# Side-chain swaps in a nanobody against bacterial tRNA-specific adenosine deaminase

The starting design is a 120-residue nanobody (VHH) that lies across a helix and a neighbouring strand of bacterial tRNA-specific adenosine deaminase. All structures and binding changes here are computed, not measured.

Target sequence: MRWNDVDRHFMQLALELARSAPAVGEVPIAAVLVHEGKVLASAHNLRESRQDPTAHAELLAIRKAADHLRTWRLTDSTLYVTLEPCPMCAGAVVQARIARLVFGAWDPKAGACGSLLDIPSERRLNHRVEVLGGVLEEACQAILQSFFRAKRGGGPAKHESFSTE

Starting binder: QVQLVESGGGLVQAGGSLRLSCAASGFIFNAILLGWYRQAPGKQRELVAAIYRSGAIDYADFVEGRFTISRGNAKNTVYLQMNSLSVEDTAVYYCATMVPAGEFYYIAYWGQGTQVTVSS

This is the structural model for those sequences.
């Protein structure tokens, strides 16, 4: 599936935000929510900063966009996220009535938008979401890979278990 | 507190060239992008070209290699060199930047726009 220049643009904005996350101790995952061609909300992960297992980029962006619009229905919106949403966030996308979900890197271990599960397309739910994965996939993968390599290579003093080279 | 002023628009024959300039004033240190958008009558505003904070450069598919975005020496001016113009490029061209605001938002700042008209 070919993605278009609009989807590339907004995914690149999400990537720019994701690059800020490691400086504050967060995994470099970010989301940008777009309505009528404009960014309504964006977030990167805040799980470590808030010690909140639900403080994922997608959920934070959804909540903030709903607050900004003063409505829980985010119809005609597109959510861009650098990593395939987990089951929690995929469900949040459906609950928010988001029209389109666009993501960068696939997550074979935890992804719920086509890898392990496909929640946004589940016909038994009362809302279906158009899903497009793989937009700027290599860049989205690289930022995560670089983060996790730096964490393993830069901090073995507290962790004895990993030493591959 | 961010102001953007475009210049360089005008009337040009198809196949011709124009160079647009945008002067930014105010605080753009945290800008996520500095770029050009356009809006033709009856159409939505669309990206033309952007330079992102990371240094990545992107062009809309319709540019097809004809335009080049660049930054000036002082980093507060952005240019769009437009070559091989066609009637379909007729639009108002806007300089734009996006700056993070708080934890969750980008604020977009736009110039007034400069008209580009391509005659056949």
């Amino acid at each position: 599936m070919r993605w278009n220049d609009v989807d590339r643009h907004f995914m690149q904005l999400a990537l720019e935000l994701a690059r800020s996350a490691p400086a504050v101790g967060e995994v470099p995952i970010a989301a940008v929510l777009v309505h009528e061609g404009k960014v309504l909300a964006s977030a990167h992960n805040l799980r470590e900063s808030r010690q909140d297992p639900t403080a994922h980029a997608e959920l934070l962006a959804i909540r903030k966009a709903a607050d900004h619009l003063r409505t829980w229905r985010l119809t005609d919106s597109t959510l861009y996220v650098t990593l395939e949403p987990c089951p929690m966030c995929a469900g949040a996308v459906v609950q928010a009535r988001i029209a389109r979900l666009v993501f960068g890197a696939w997550d074979p271990k935890a992804g719920a938008c086509g890898s392990l599960l496909d929640i946004p397309s589940e016909r038994r739910l009362n809302h279906r979401v158009e899903v497009l994965g793989g937009v700027l996939e290599e860049a989205c993968q690289a930022i995560l890979q670089s983060f996790f390599r730096a964490k393993r290579g830069g901090g073995p003093a507290k962790h004895e278990s990993f030493s591959t080279e | 507190q961010v102001q953007l002023v475009e210049s360089g628009g005008g009337l040009v024959q198809a196949g011709g060239s124009l160079r647009l300039s945008c002067a930014a004033s105010g605080f753009i240190f945290n800008a996520i992008l500095l770029g050009w958008y356009r809006q033709a009558p009856g159409k939505q505003r669309e990206l033309v070209a952007a330079i992102y904070r990371s240094g990545a450069i992107d062009y809309a598919d319709f540019v097809e290699g004809r335009f080049t975005i660049s930054r000036g020496n002082a980093k507060n001016t952005v240019y769009l060199q437009m070559n091989s113009l066609s009637v379909e490029d007729t639009a108002v061209y806007y300089c734009a930047t996006m700056v993070p605001a708080g934890e969750f938002y980008y604020i977009a700042y736009w110039g007034q726009g400069t008209q580009v008209t391509v005659s056949s």

Numbering is sequential along each chain and follows no antibody scheme. The binder's CDR1, CDR2 and nearby framework cover the target's helical face from D5 to R19. CDR3 lies along the target strand from V39 to A43 and reaches target R50 and K64. Every swap is in the binder, and each variant is compared with the best design so far, called the reference.

## 1. L33->W

Binder L33, in CDR1, rests against target L13. With L33->W, the modelled complex seems far more loosely bound. No reliable pose emerges, possibly because tryptophan is too bulky for the space beside the helix.

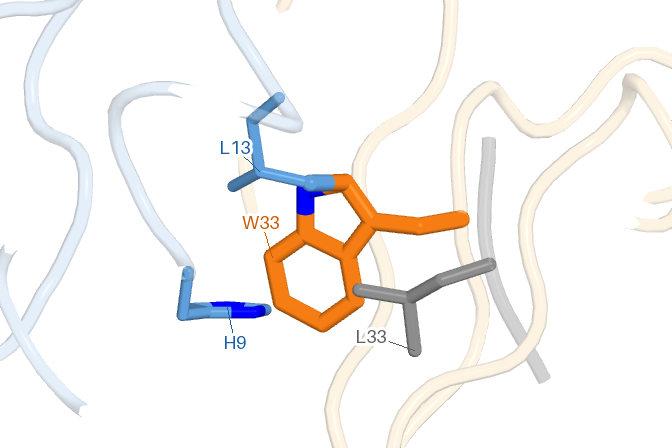
L33->W near target H9 and L13, with the old side chain gray, the new one orange and target residues blue. These views use one predicted model apiece and draw its polar contacts as dashes; the text follows the consensus of the predictions, so the two can differ.

## 2. Y52->W + S54->R + E103->H + F104->S

In CDR2, Y52 hydrogen-bonds to target H9, and S54 to target E16. In CDR3, E103 forms a salt bridge with target R50, while F104 contacts target S42, A43, L46, L60 and K64. In simulations, this variant is predicted to bind far less favorably than the reference. Its placement is uncertain, and the loss cannot be assigned to any one swap.

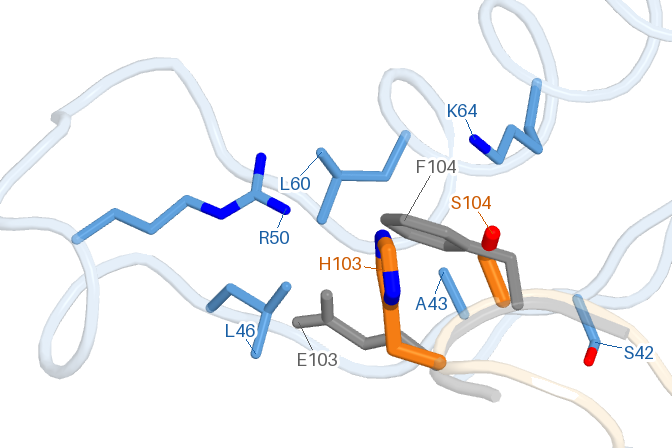
F104->S and E103->H overlaid on the reference pose, near target L46, R50 and K64.

## 3. Y52->H + S54->D + A56->N + F104->L

Binder Y52 and S54 hold the helix, A56 in CDR2 grazes target Q12, and F104 lies against the strand. The binder bearing these swaps is predicted to engage the target far less tightly. It has no dependable pose. Aspartate beside target E16 may be repelled, and the smaller residues at 52 and 104 may pack less well.

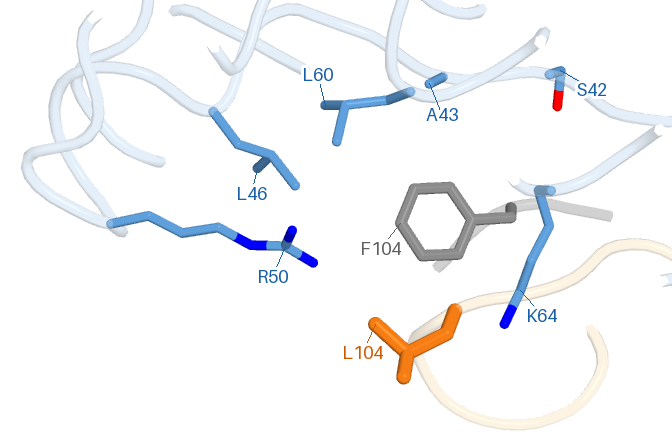
F104->L overlaid on the reference pose, near target A43, L46 and L60.

## 4. F104->G

Binder F104 hydrogen-bonds to target S42 through its backbone and nestles among target A43, L46, L60 and K64. For F104->G alone, predicted binding moves sharply downward. The model cannot place this variant with confidence. Glycine removes the ring and loosens the backbone, and either effect could unseat CDR3.

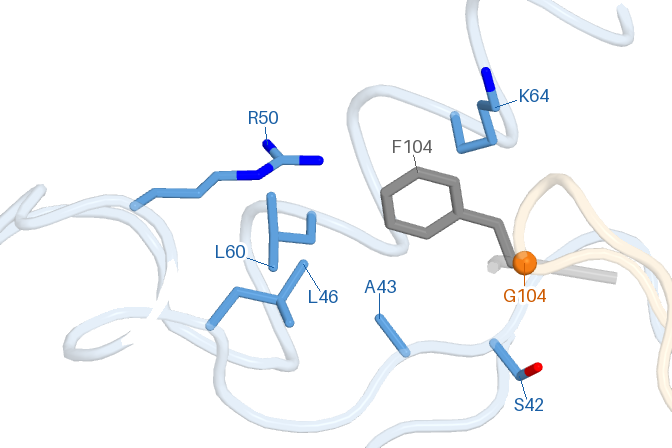
F104->G overlaid on the reference pose, near target S42, L46 and L60.

## 5. L33->T

This swap puts a small polar residue where binder L33 meets target L13. Our model predicts that it greatly diminishes binding. No clear pose results. Since tryptophan also fares badly, the site seems to prefer a nonpolar side chain of about leucine's size.

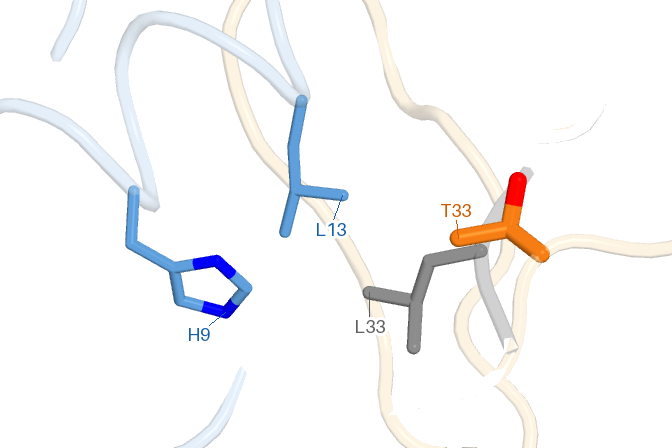
L33->T overlaid on the reference pose, near target H9 and L13.

## 6. Y105->Q

Binder Y105, in CDR3, lies on target L40, A41 and K64. Against the reference, Y105->Q is computed to be far worse. Its contacts are unresolved, but a flexible amide probably cannot cover this patch as a flat ring does.

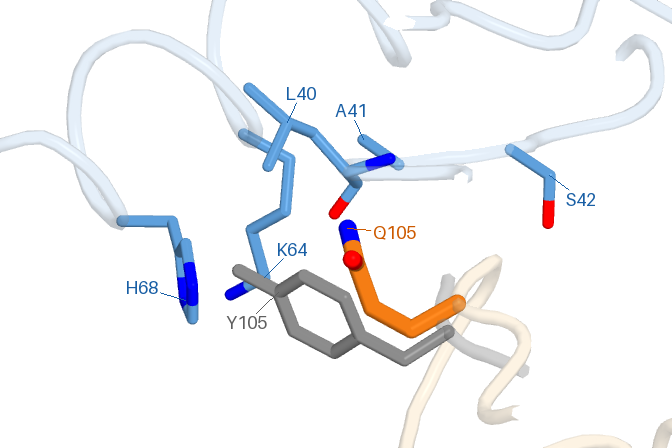
Y105->Q overlaid on the reference pose, near target L40, A41 and K64.

## 7. S54->N

Binder S54 hydrogen-bonds to target E16 through both backbone and hydroxyl, and leans on target R19. With S54->N, the predicted complex seems much more loosely bound. No settled pose appears. Asparagine can also donate hydrogen bonds, but may be too long to preserve this close fit.

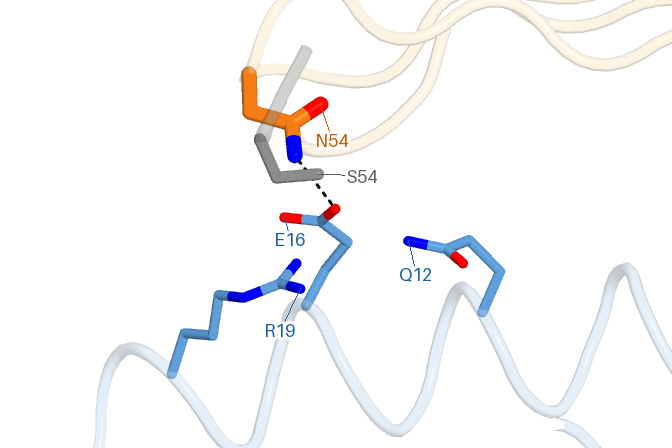
S54->N near target Q12, E16 and R19.

## 8. R53->Q

Binder R53, in CDR2, hydrogen-bonds to target S20 and the backbone of target E16. In simulations, the variant is predicted to bind about as favorably as the reference. Q53 only brushes target E16, and binder L33 loses its packing against target L13. The arginine's bonds therefore appear dispensable. The starting design remains the reference.

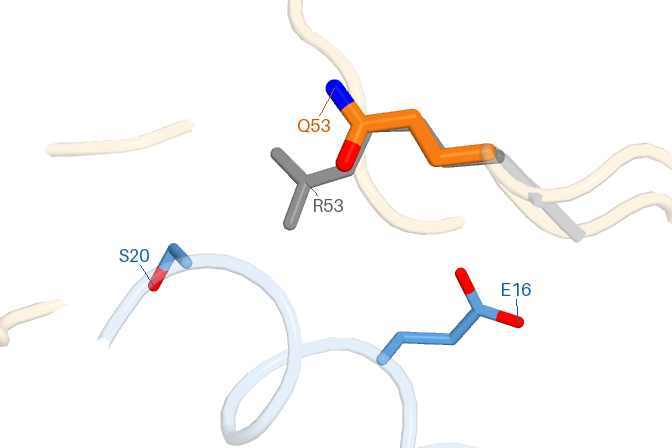
R53->Q near target E16 and S20.

## 9. Y52->R + D58->G + E103->K + Y105->D

Binder Y52 covers the helix and Y105 the strand, while D58 in CDR2 and E103 pair with target R8 and R50, respectively. The binder bearing these swaps is expected to engage the target far less tightly. It cannot be reliably positioned. Losing both rings and placing lysine near target R50 are plausible causes, though neither is isolated here.

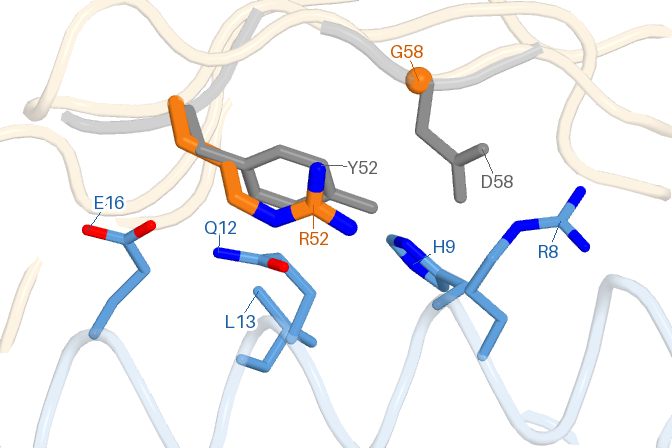
Y52->R and D58->G overlaid on the reference pose, near target R8, H9 and E16.

## 10. R53->Q + A56->T + F104->H + A108->Q

Binder R53 bonds to target E16 and S20, A56 skims target Q12, and F104 bonds to target S42. A108, in CDR3, has no steady contact. The predicted direction of binding is upward, and this variant becomes the reference.

H104 now contacts target V24, H44 and L46, and Q108 meets target V39. Q53 and T56 touch the helix only lightly, and binder E103 stops packing against target L46. R53->Q was neutral alone, which suggests that the gain involves the other swaps without showing which.

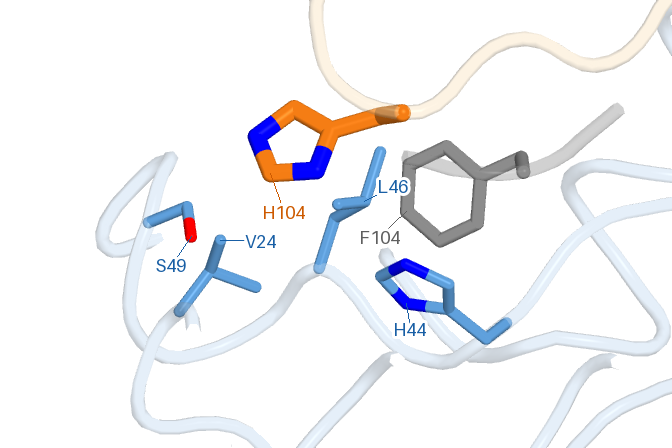
F104->H near target V24, H44 and L46, with the old binder overlaid on the new pose.

## 11. A50->V + T56->Y + Y59->W + Y106->W

In CDR2, A50 grazes target H9, T56 grazes target Q12, and the Y59 backbone bonds to target R8. In CDR3, Y106 sits on target L17. Our model predicts that these swaps strongly diminish binding. No trustworthy pose is found. Every swap adds bulk, so crowding is a possible cause.

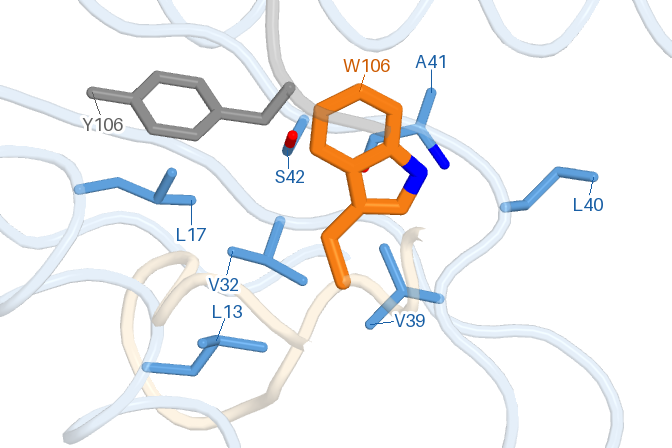
Y106->W overlaid on the reference pose, near target L13, L17 and V39.

## 12. Y52->F

Binder Y52 hydrogen-bonds to target H9 and packs against target H9, Q12, L13 and E16. Relative to the reference, the prediction for Y52->F is far worse. The pose becomes uncertain. Only the hydroxyl is removed, so its bond to target H9 is probably important.

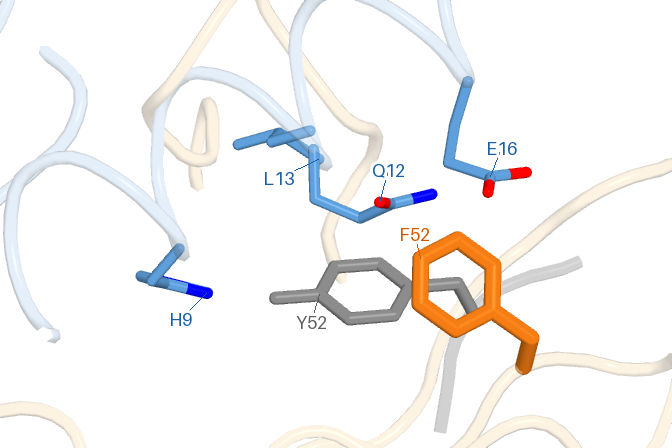
Y52->F overlaid on the reference pose, near target H9, Q12, L13 and E16.

## 13. H104->G

Binder H104 touches target V24, H44 and L46. With H104->G, the modelled complex seems far more loosely bound. There is no well-defined pose. Glycine fares as poorly in place of histidine as in place of phenylalanine, suggesting a need for side-chain bulk or a less flexible backbone.

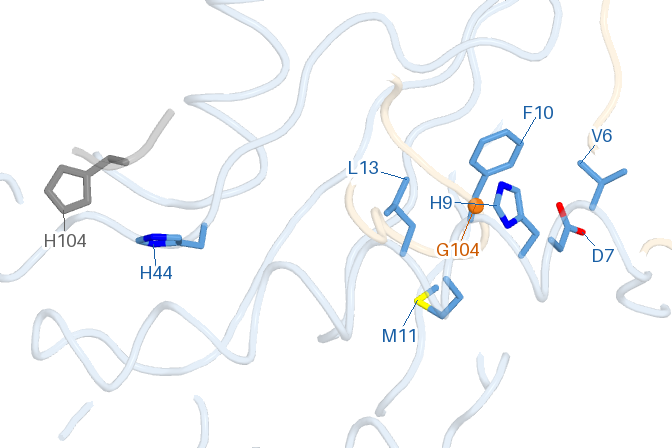
H104->G overlaid on the reference pose, with target residues including H9, F10, L13 and H44.

## 14. D58->F

Binder D58 forms a salt bridge with target R8. In simulations, the D58->F variant is predicted to bind more favorably than the reference, and it takes that design's place.

F58 spreads over target D5, R8 and H9, and binder T56 settles onto target Q12. Binder Y59 loses its backbone bond to target R8, and Y105 its packing against target K64. Broad ring contact with the helix apparently outweighs the charge pair, perhaps because surface salt bridges compete with water.

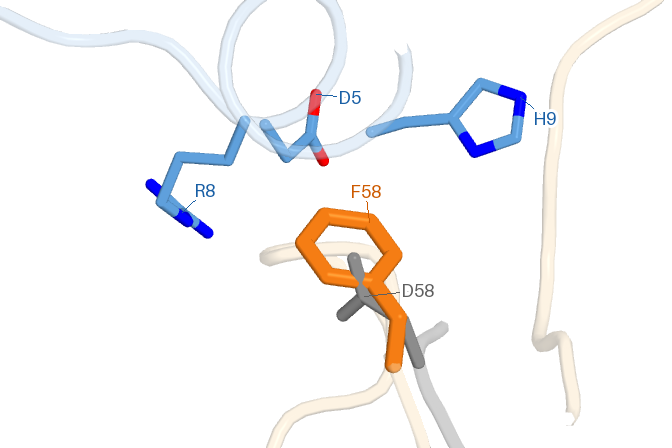
D58->F near target D5, R8 and H9.

## 15. Y106->F

Binder Y106 rests on target L17. The binder bearing Y106->F is predicted to engage the target far more tightly, and becomes the reference.

F106 keeps the same contact, while binder H104 gains hydrogen bonds to the backbone of target S42 and Y105 gains packing against target A41. Removing a hydroxyl from a nonpolar site probably lets CDR3 seat more closely along the strand.

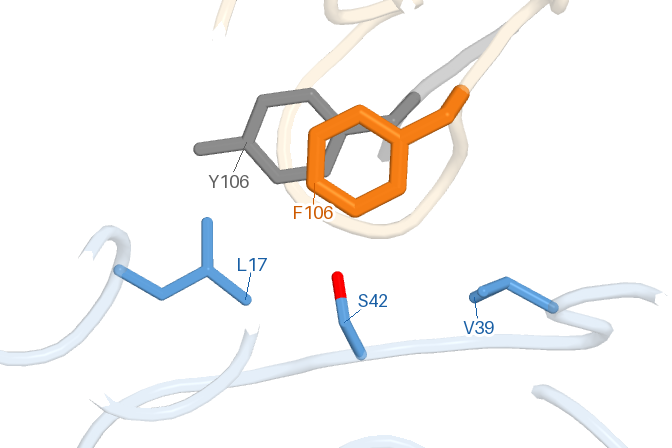
Y106->F near target L17, V39 and S42.

## 16. I32->L + L33->V + Q53->S + Y105->N

Binder I32, in CDR1, contacts target L13, E16 and L17. L33 and Q53 skim the helix, and Y105 covers target L40, A41 and K64. For this combination, computed binding moves steeply downward.

L32 no longer reaches target L17, and N105 merely brushes target S42 and K64. Binder H104 loses its bonds to the backbone of target S42, and F58 its packing against target H9. New contacts do not compensate: V33 meets target L13, S53 bonds to target E16, and binder Y37, M98 and E103 reach target H9, V39 and K64, respectively. Loss of the ring at 105 is a likely contributor, as Y105->Q suggests, but is not isolated.

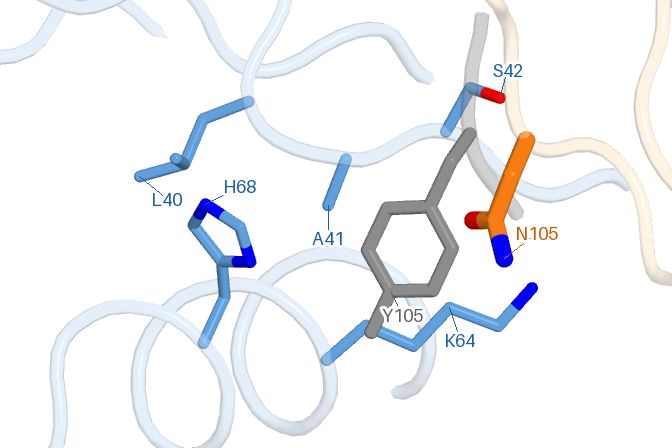
Y105->N near target L40, A41, S42 and K64.

## 17. Y52->F

In the reference that now carries F58 and F106, binder Y52 still lies on the helix and bonds to target H9. Our model predicts that Y52->F again greatly diminishes binding. No reliable pose remains, so the gains elsewhere seem unable to replace this hydroxyl.

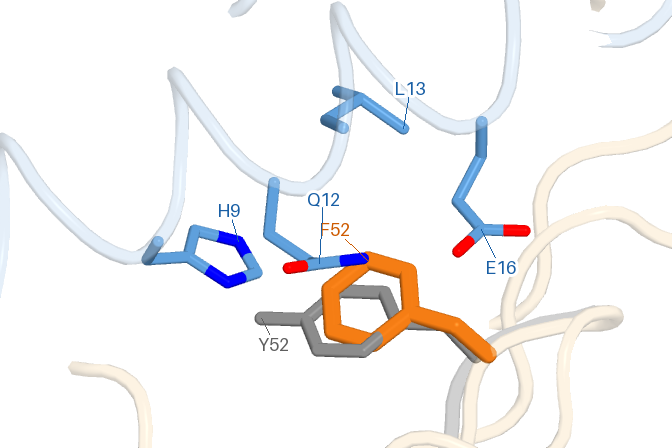
Y52->F near target H9, Q12, L13 and E16.

## 18. S54->R

Binder S54 retains its bonds to target E16 and its contact with target R19. Compared with the reference, S54->R is predicted to be far worse. Its placement is unresolved. Arginine could in principle pair with the glutamate, but neutral asparagine also does poorly, which points to size and geometry more than charge.

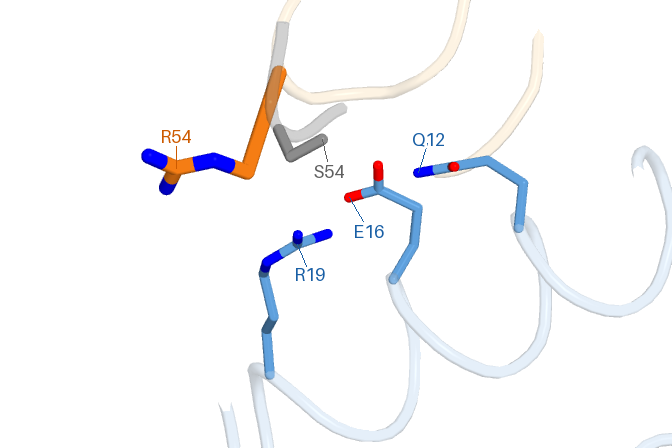
S54->R near target Q12, E16 and R19.

## The final design and what the target favors

The best design is variant 15, which carries R53->Q + A56->T + D58->F + F104->H + Y106->F + A108->Q. It is predicted to bind far better than the start, and its interface is modelled with confidence.

Final binder: QVQLVESGGGLVQAGGSLRLSCAASGFIFNAILLGWYRQAPGKQRELVAAIYQSGTIFYADFVEGRFTISRGNAKNTVYLQMNSLSVEDTAVYYCATMVPAGEHYFIQYWGQGTQVTVSS

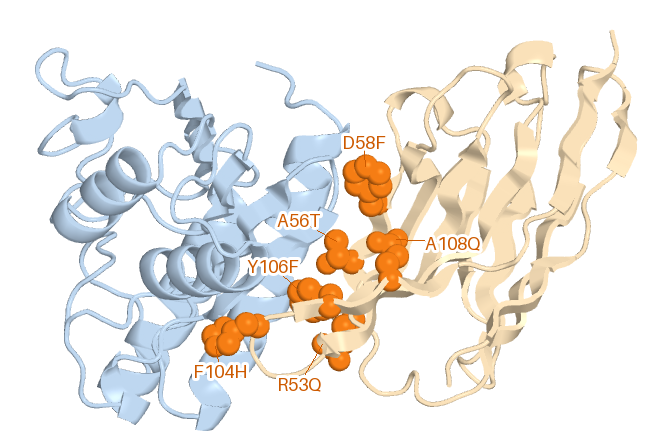
The final complex, with the target pale blue, the binder pale orange and side chains that differ from the start as orange spheres.

Along the target helix, the predictions favor tyrosine at binder position 52, whose hydroxyl bonds to target H9, and a small serine at 54 to hold target E16. Phenylalanine at 58 suits target D5, R8 and H9 better than aspartate does. Medium-sized nonpolar residues, binder I32, L33 and M98, lie around target L13.

Along the strand, they favor rings at binder positions 104 to 106: histidine or phenylalanine beside target S42, tyrosine over target L40, A41 and K64, and phenylalanine on target L17. A tyrosine hydroxyl thus appears valuable at 52, where it has a partner, and costly at 106, where the contact is nonpolar.

The predictions disfavor glycine at binder position 104, a flexible polar residue at 105, larger side chains at 54, tryptophan or threonine at 33, and removal of the hydroxyl at 52.